# Editing a nanobody against a phosphoribosyltransferase family protein

The starting design is a 122-residue nanobody modelled against a phosphoribosyltransferase family protein from Alphaproteobacteria. All structures and binding effects described here come from computation, not from measurement.

Target sequence: ALESLYAIPCKTLHAAPLLADWIRAEVEAPLIIGPDVESEQWVAAVAARVGAPHVVLSKQRLGDREVRIGLPDLAAHRGRRTVLIDDIASSGRTLVAAAEALGLQGFAPPVCVVVHAVFGDDALARLQAVAQQIVSTDSIPHPTNAIWLAPLIAGRRP

Starting nanobody: QVQLQESGGGLVQAGGSLRLSCAKSGRTFSNYTMGWFRQAPGKEREFVAAIWWKGGYANYADSVKGRFTILRDKGMNTAYLQMNSLEPEDTAVYYCAANPNGYFAEEFFTFWGQGTQVTVSS

Here is the predicted structure of the unmutated complex.
Amino acid sequence: ALESLYAIPCKTLHAAPLLADWIRAEVEAPLIIGPDVESEQWVAAVAARVGAPHVVLSKQRLGDREVRIGLPDLAAHRGRRTVLIDDIASSGRTLVAAAEALGLQGFAPPVCVVVHAVFGDDALARLQAVAQQIVSTDSIPHPTNAIWLAPLIAGRRP
Amino acid sequence: QVQLQESGGGLVQAGGSLRLSCAKSGRTFSNYTMGWFRQAPGKEREFVAAIWWKGGYANYADSVKGRFTILRDKGMNTAYLQMNSLEPEDTAVYYCAANPNGYFAEEFFTFWGQGTQVTVSS
Repeated sequence: ALESLYAIPCKTLHAAPLLADWIRAEVEAPLIIGPDVESEQWVAAVAARVGAPHVVLSKQRLGDREVRIGLPDLAAHRGRRTVLIDDIASSGRTLVAAAEALGLQGFAPPVCVVVHAVFGDDALARLQAVAQQIVSTDSIPHPTNAIWLAPLIAGRRP
Repeated sequence: QVQLQESGGGLVQAGGSLRLSCAKSGRTFSNYTMGWFRQAPGKEREFVAAIWWKGGYANYADSVKGRFTILRDKGMNTAYLQMNSLEPEDTAVYYCAANPNGYFAEEFFTFWGQGTQVTVSS
């Protein structure tokens, strides 16, 4: 029983409260969306702390540049502000594909919240075309930083 | 408030092209989506295309994808619908519409133009 409670990686759960607190403060009536099934436990932890519903998307890579997003019927959540969360968004392709799929179902451009700001210049620009706002933790210095991890960073930026 | 003025409708032969314009004036919102809807006689109004003003992301109905292009000119505060390879089934009144909150679903579009007739003859 106690061993099963520790099966979830502790570092993933430690990130969830910080993202959740920011989302709760900054996004009205959110729907929390994870990019894949593998992230569902982490996504659910964020959503539970926010007090919001969550879903995860499915995806299948069909080649180096092809991603297919499986989007469930989100009719029960119409009118909510979608929030895409992810640990890393290096190329941005998954987040862009998810944002486009949400737009096809009629949702407004989402807020994207990532833990590590590992964007290339092209990835950030692509996301900006489909996302209302893009924020990250300060685990990596970046203009999108808005969620502060503990005092790991000595000397505060202005 | 927001005012939308369509122009560019008219009569065109099948296979031809037409470009609709929609000038927006009045109150400015940070998160507009502007779009085009159409209604043929005896049918329900249907979505054609829409563009998120800030980021430029655009959606299209399947029936027009590849033939129609929605464009925005932020400086002129004007949306355009370039319609190519027109078919008689494209005959309809075309309405410009705007959604101040960025949604793409029709029920969130609250500002509407008066419509412009497009007629495609065979």

Numbering is sequential along each chain, with no antibody scheme. In CDR2, the binder's W52 lies against target P109 and A129 through Q132, while K54, Y57 and N59 hydrogen-bond to the target backbone. CDR3 meets the target loops around G79 and G106 and forms a salt bridge with target R78.

Edits always refer to the binder. Each design is compared with the parent sequence, the best so far, and its edits are dropped unless it ranks higher.

## 1. W52→F and E107→D

W52 in CDR2 rests on target P109, A129, V130, A131 and Q132, and E107 in CDR3 pairs with target R78. Computed binding goes up, and both edits enter the parent sequence.

F52 still covers target P109, V130 and A131, and the shorter D107 keeps the salt bridge. Binder Y57 gains a backbone hydrogen bond with target A129, while binder Y103 adds a bond to the backbone of target R80 and packing on G106. The loops may settle more closely, though neither edit can be credited alone.

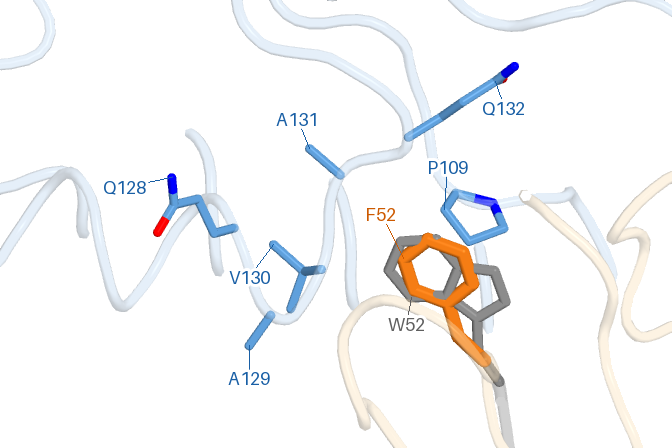
W52→F near target P109 and Q128 through Q132, with the old side chain gray, the new one orange and the target's residues blue. Dashes in these pictures mark polar contacts in a single prediction; the text counts only contacts that most of the models share.

## 2. Y57→W and N59→T

In CDR2, Y57 packs against target E100 and V130 and hydrogen-bonds to the backbones of E100 and A129. N59 bonds to the backbone of target G103 and leans on L104. The pair brings a large predicted gain and is carried forward.

W57 keeps the A129 bond and spreads over target E100, G103, L104 and V130, while T59 only grazes L104. Broader coverage of this helical surface plausibly outweighs the lost bonds to the E100 and G103 backbones.

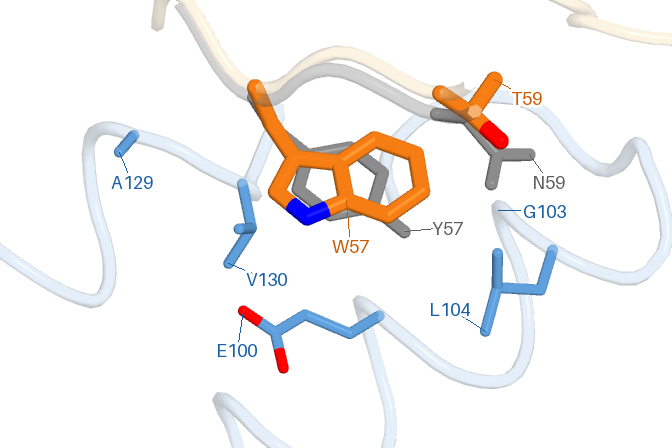
Y57→W and N59→T beside target E100, G103, L104, A129 and V130.

## 3. D107→Y

D107 forms the CDR3 salt bridge with target R78. The edit is predicted to be severely damaging, and the binder no longer has a reliable placement. Tyrosine is bulky and uncharged, so this lone edit suggests that an acidic partner for the arginine matters.

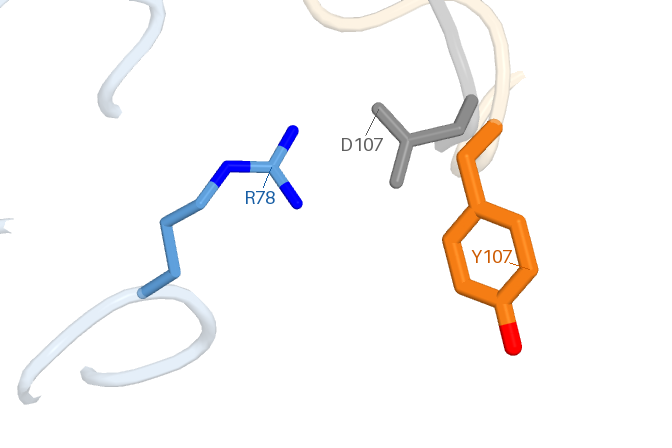
D107→Y near target R78, with the variant laid onto the earlier design's pose.

## 4. G55→P and D107→E

G55 in CDR2 just brushes target Q128 and A129, and D107 pairs with target R78. This design ranks far lower, with no dependable pose. Glutamate made the salt bridge in the starting design, so suspicion falls on proline, which cannot adopt many of glycine's backbone angles. The two effects are not separated, however.

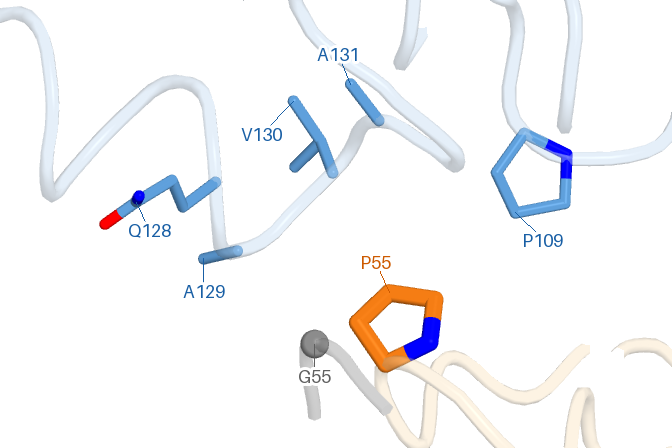
G55→P near target P109 and Q128 through A131.

## 5. F52→D and Y103→L

In the parent sequence, F52 covers target P109 and A129 through A131. Y103 in CDR3 hydrogen-bonds to the backbones of target G79 and R80 and packs on G79, G106, F107 and A108. Computed binding goes down sharply, and the pose becomes uncertain. Aspartate would put charge on a nonpolar patch, and leucine lacks tyrosine's ring and hydroxyl. Either could be responsible.

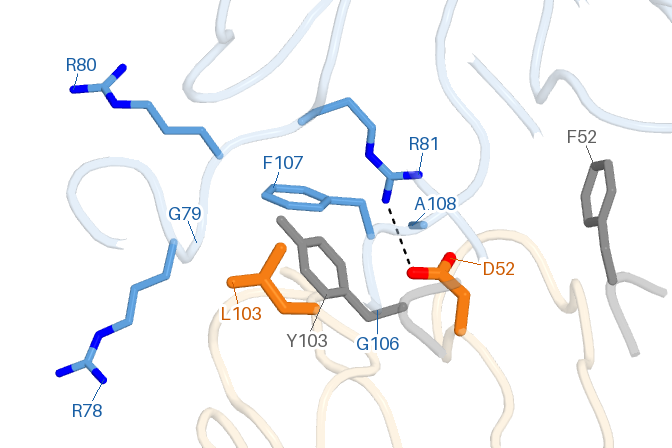
Y103→L and F52→D, with target R78 through R81 and G106 through A108.

## 6. G102→A and Y103→W

G102 in CDR3 makes only glancing contact with target A108 and P109, while Y103 bridges the target's G79 and G106 loops. The result is a large predicted loss, without a trustworthy pose. Tryptophan stays aromatic but is larger and has no hydroxyl, and even alanine's methyl group might crowd a loop lying this close.

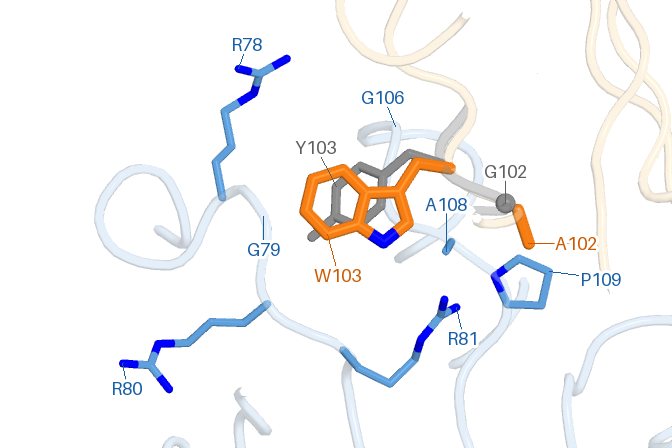
Y103→W and G102→A laid onto the earlier design's pose, near target R78 through R81, G106, A108 and P109.

## 7. D107→G and F108→N

In CDR3, D107 pairs with target R78 and F108 rests on target G79. The combination is predicted to be strongly deleterious, and no clear binding arrangement emerges. Removing both the charge and the ring probably loosens the hold on this target loop.

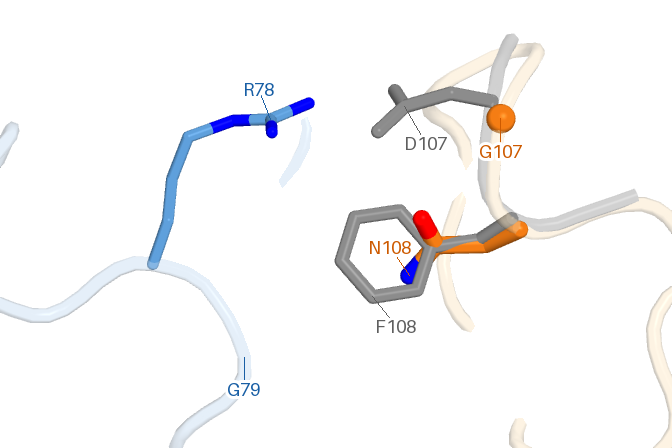
F108→N and D107→G near target R78 and G79, laid onto the earlier design's pose.

## 8. F104→W and F108→T

F104 in CDR3 lies against target G103, G106 and P109 and shares a backbone hydrogen bond with G106. F108 covers target G79. The design ranks far below the parent sequence and cannot be placed with confidence. A larger ring might disturb the backbone pairing, while threonine offers less surface to G79.

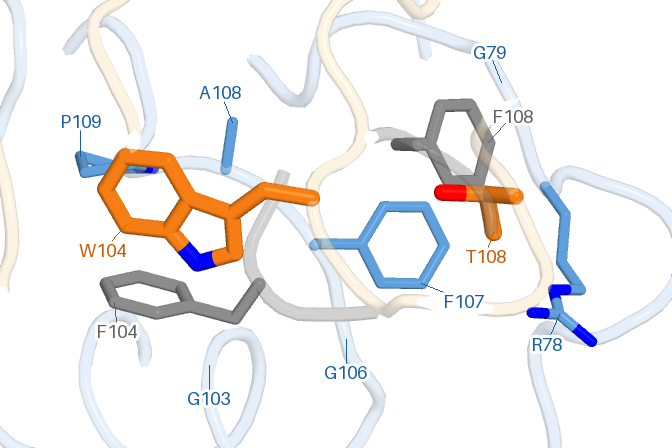
F104→W and F108→T, with target R78, G79, G103 and G106 through P109.

## 9. N31→S and Y103→D

N31 in CDR1 touches target Q132, and Y103 packs between two target loops, bonding to the backbones of G79 and R80. Computed binding goes down steeply, leaving the pose unresolved. A short, charged aspartate seems a poor substitute for the ring, although serine may also cost the Q132 contact.

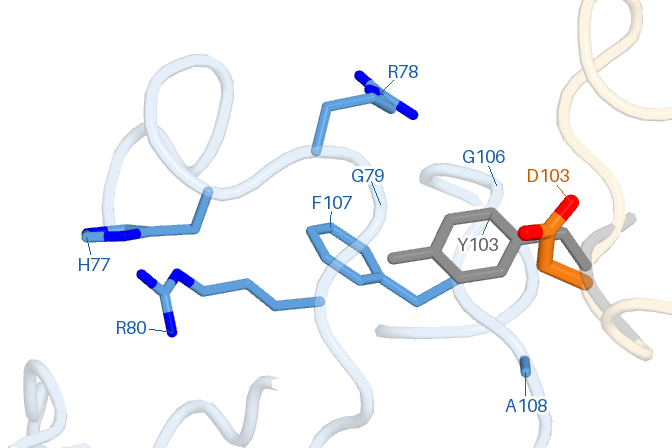
Y103→D near target H77 through R80 and G106 through A108.

## 10. G102→S and Y103→L

G102 skims target A108 and P109, next to Y103 with its packing and its bonds to target G79 and R80. The edits are predicted to be highly damaging, and no reliable pose results. Leucine has now fared badly with two different partner edits, which suggests that hydrophobicity alone is not enough at binder position 103. Serine could contribute too.

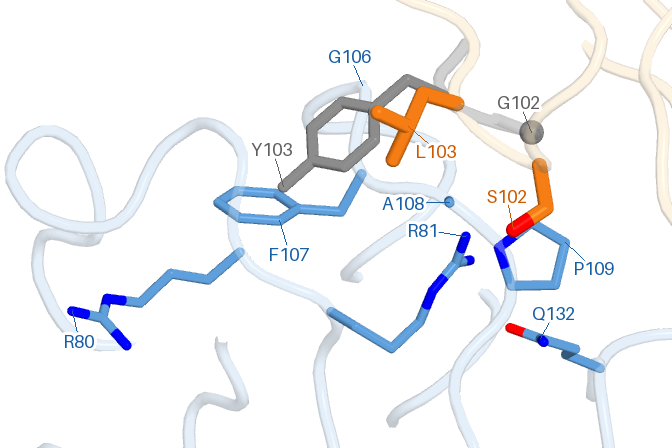
Y103→L and G102→S laid onto the earlier design's pose, near target R80, R81, G106 through P109 and Q132.

## 11. K54→Y and N101→E

K54 in CDR2 hydrogen-bonds to the backbone of target Q132, and N101 in CDR3 bonds through its own backbone to target R81. This design ranks lower.

Y54 finds no lasting contact, and binder Y103 loses its packing on target G106. E101 keeps the backbone bond but gains no salt bridge with R81. The new charge therefore appears to offer nothing to offset the lost contacts.

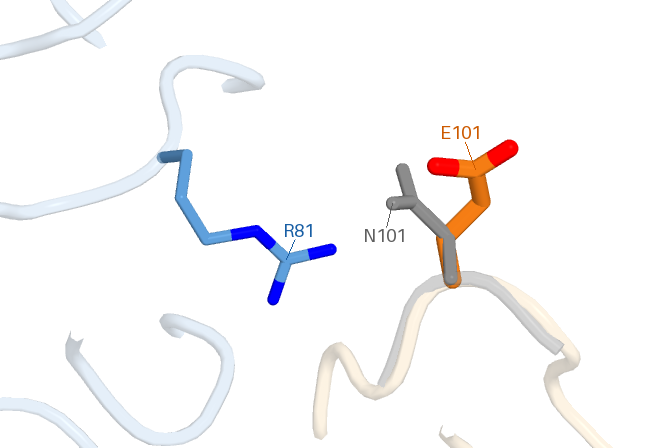
N101→E beside target R81.

## 12. F52→W and G102→V

F52 sits on target P109 and A129 through A131, and G102 lightly touches target A108 and P109. A large predicted loss follows, with the binder's position left uncertain. Tryptophan fitted at position 52 in the starting design, so branched valine in place of glycine is the likelier source of strain, though both edits add bulk near target P109.

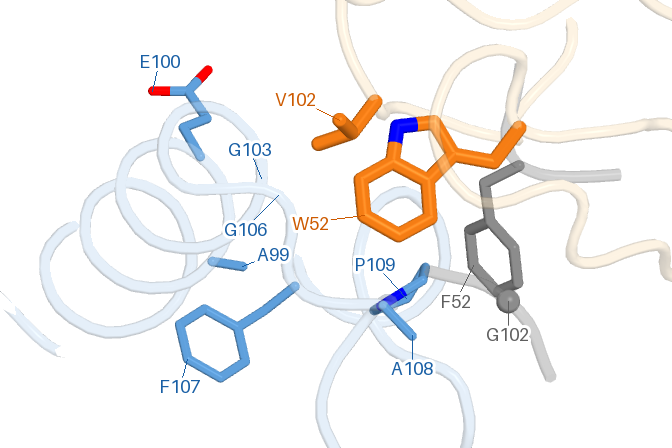
F52→W and G102→V, with target A99, E100, G103 and G106 through P109.

## 13. F52→W and W57→Y

F52 covers the patch around target P109 and V130. W57 spans target E100, G103, L104 and V130 and pairs with the A129 backbone. Restoring both starting residues is predicted to be strongly deleterious and yields no convincing pose. The same rings formed an interface alongside the original N59 and E107, so their fit may depend on the rest of the binder.

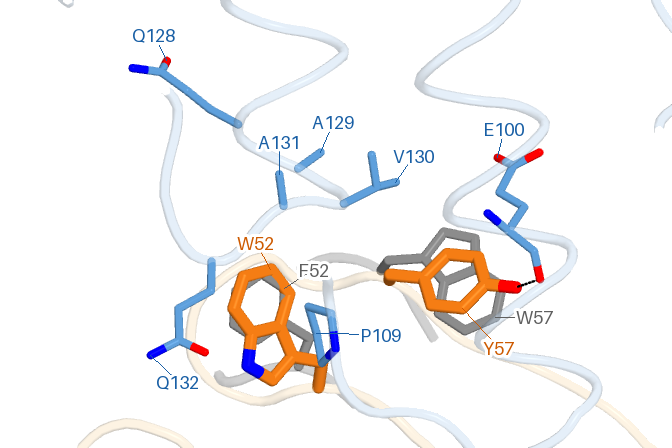
F52→W and W57→Y near target E100, P109 and Q128 through Q132.

## 14. N99→S

N99 in CDR3 has no persistent contact with the target. The edit is predicted to be beneficial and joins the parent sequence. S99 makes no lasting contact either, so the contacts do not explain the gain. An effect on the shape of CDR3 is one possibility.

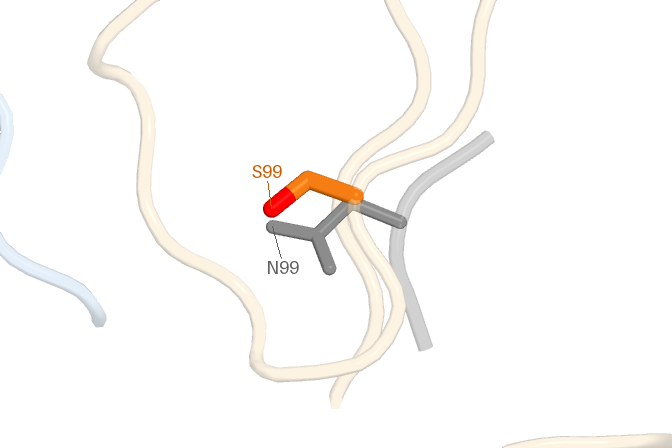
N99→S, with no target residue close enough to be drawn.

## 15. F52→W and W57→F

F52 packs on target P109 and A129 through A131. In the current parent sequence, W57 hydrogen-bonds to target E100, besides its packing and its backbone bond with A129. Computed binding goes down.

W52 reaches target Q132, and binder T59 now packs on target L104. But F57 loses L104 and both hydrogen bonds, while binder F104 and F108 lose their packing on target P109 and R78, respectively. Phenylalanine is smaller than tryptophan and has no side-chain donor, which may explain part of the loss.

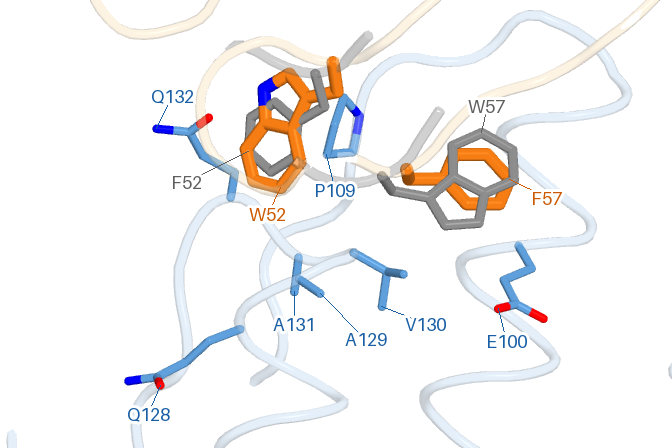
F52→W and W57→F beside target E100, P109 and Q128 through Q132.

## 16. W57→T and G102→Q

W57 covers the helical surface at target E100, G103, L104 and V130, and G102 passes close to target A108 and P109. The design ranks much lower and lacks a dependable pose. Threonine probably cannot replace the broad ring, and glutamine may crowd the space that glycine leaves.

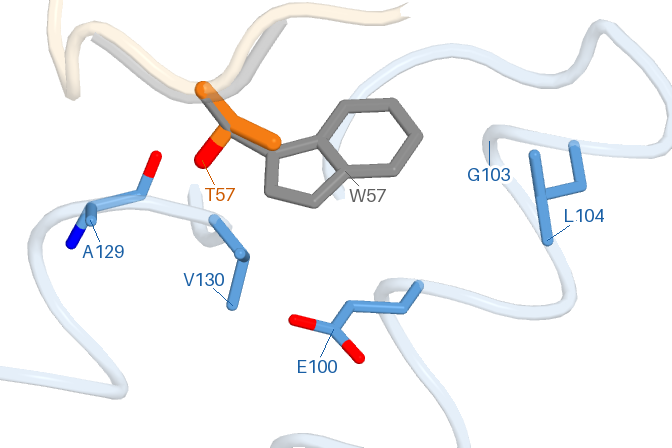
W57→T laid onto the earlier design's pose, near target E100, G103, L104, A129 and V130.

## 17. F52→W and Y103→R

F52 rests on target P109 and A129 through A131. Y103 bonds to the backbones of target G79 and R80 and packs on both, as well as on G106, F107 and A108. The pair gives a large predicted loss.

W52 again extends to target Q132, but R103 keeps only the G79 bond and packing on A108. Binder W57 and N101 lose their bonds to target A129 and R81, and binder F104 leaves target G103. A flexible, positive side chain probably suits this arginine-rich loop poorly, though W52 may share the blame.

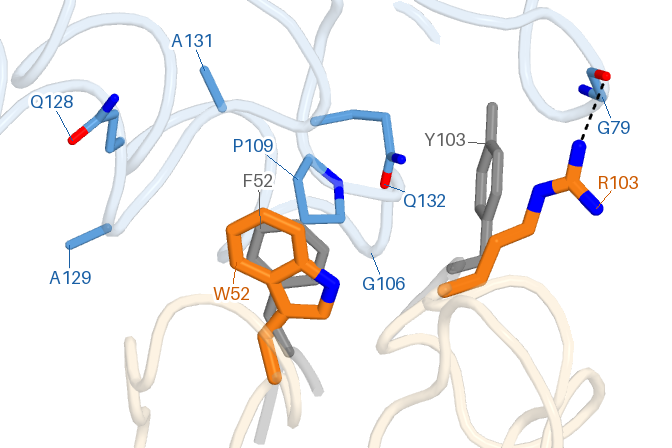
Y103→R and F52→W, with target G79, G106, P109, Q128, A129, A131 and Q132.

## The best design

Design 14 is the best overall, carrying W52→F, Y57→W, N59→T, N99→S and E107→D. It ranks far higher than the start in predicted binding, and its interface is modelled with confidence.

Final nanobody: QVQLQESGGGLVQAGGSLRLSCAKSGRTFSNYTMGWFRQAPGKEREFVAAIFWKGGWATYADSVKGRFTILRDKGMNTAYLQMNSLEPEDTAVYYCAASPNGYFAEDFFTFWGQGTQVTVSS

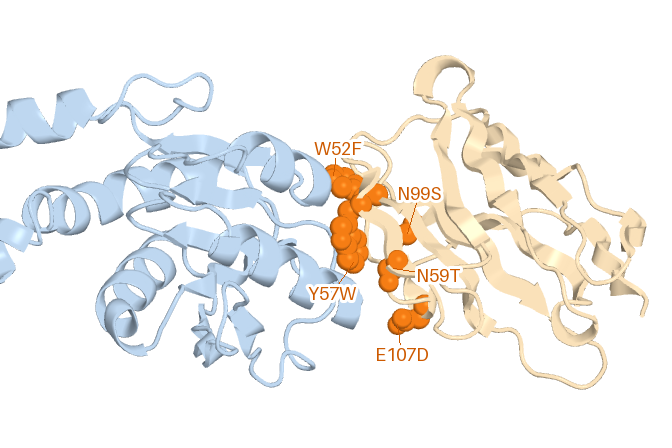
The final complex, with the target pale blue, the binder pale orange and the side chains that differ from the start as orange spheres.

## What this target wants from a binder

In CDR2, the predictions favor phenylalanine at 52 for the nonpolar patch of target P109 and A129 through A131. They favor tryptophan at 57, alongside T59, to cover target G103, L104 and V130 and hydrogen-bond to E100. Binder K54 and, from CDR1, N31 hold target Q132.

In CDR3, they favor tyrosine at 103, which combines flat packing with hydrogen bonds to the backbones of target G79 and R80. Binder F104 and A105 pair with the backbone of target G106, and binder N101 bonds to target R81. Target R78 calls for an acidic residue at binder position 107, aspartate in the best design, with the ring of F108 beside it. Serine is favored over asparagine at 99 despite making no steady contact.

The predictions argue against losing the charge at binder position 107, replacing Y103 or the glycines at 55 and 102, shrinking W57 or F108, enlarging F104, and putting charge or extra bulk at 52. Only the first of these rests on a single edit. The others come from paired edits and are less certain.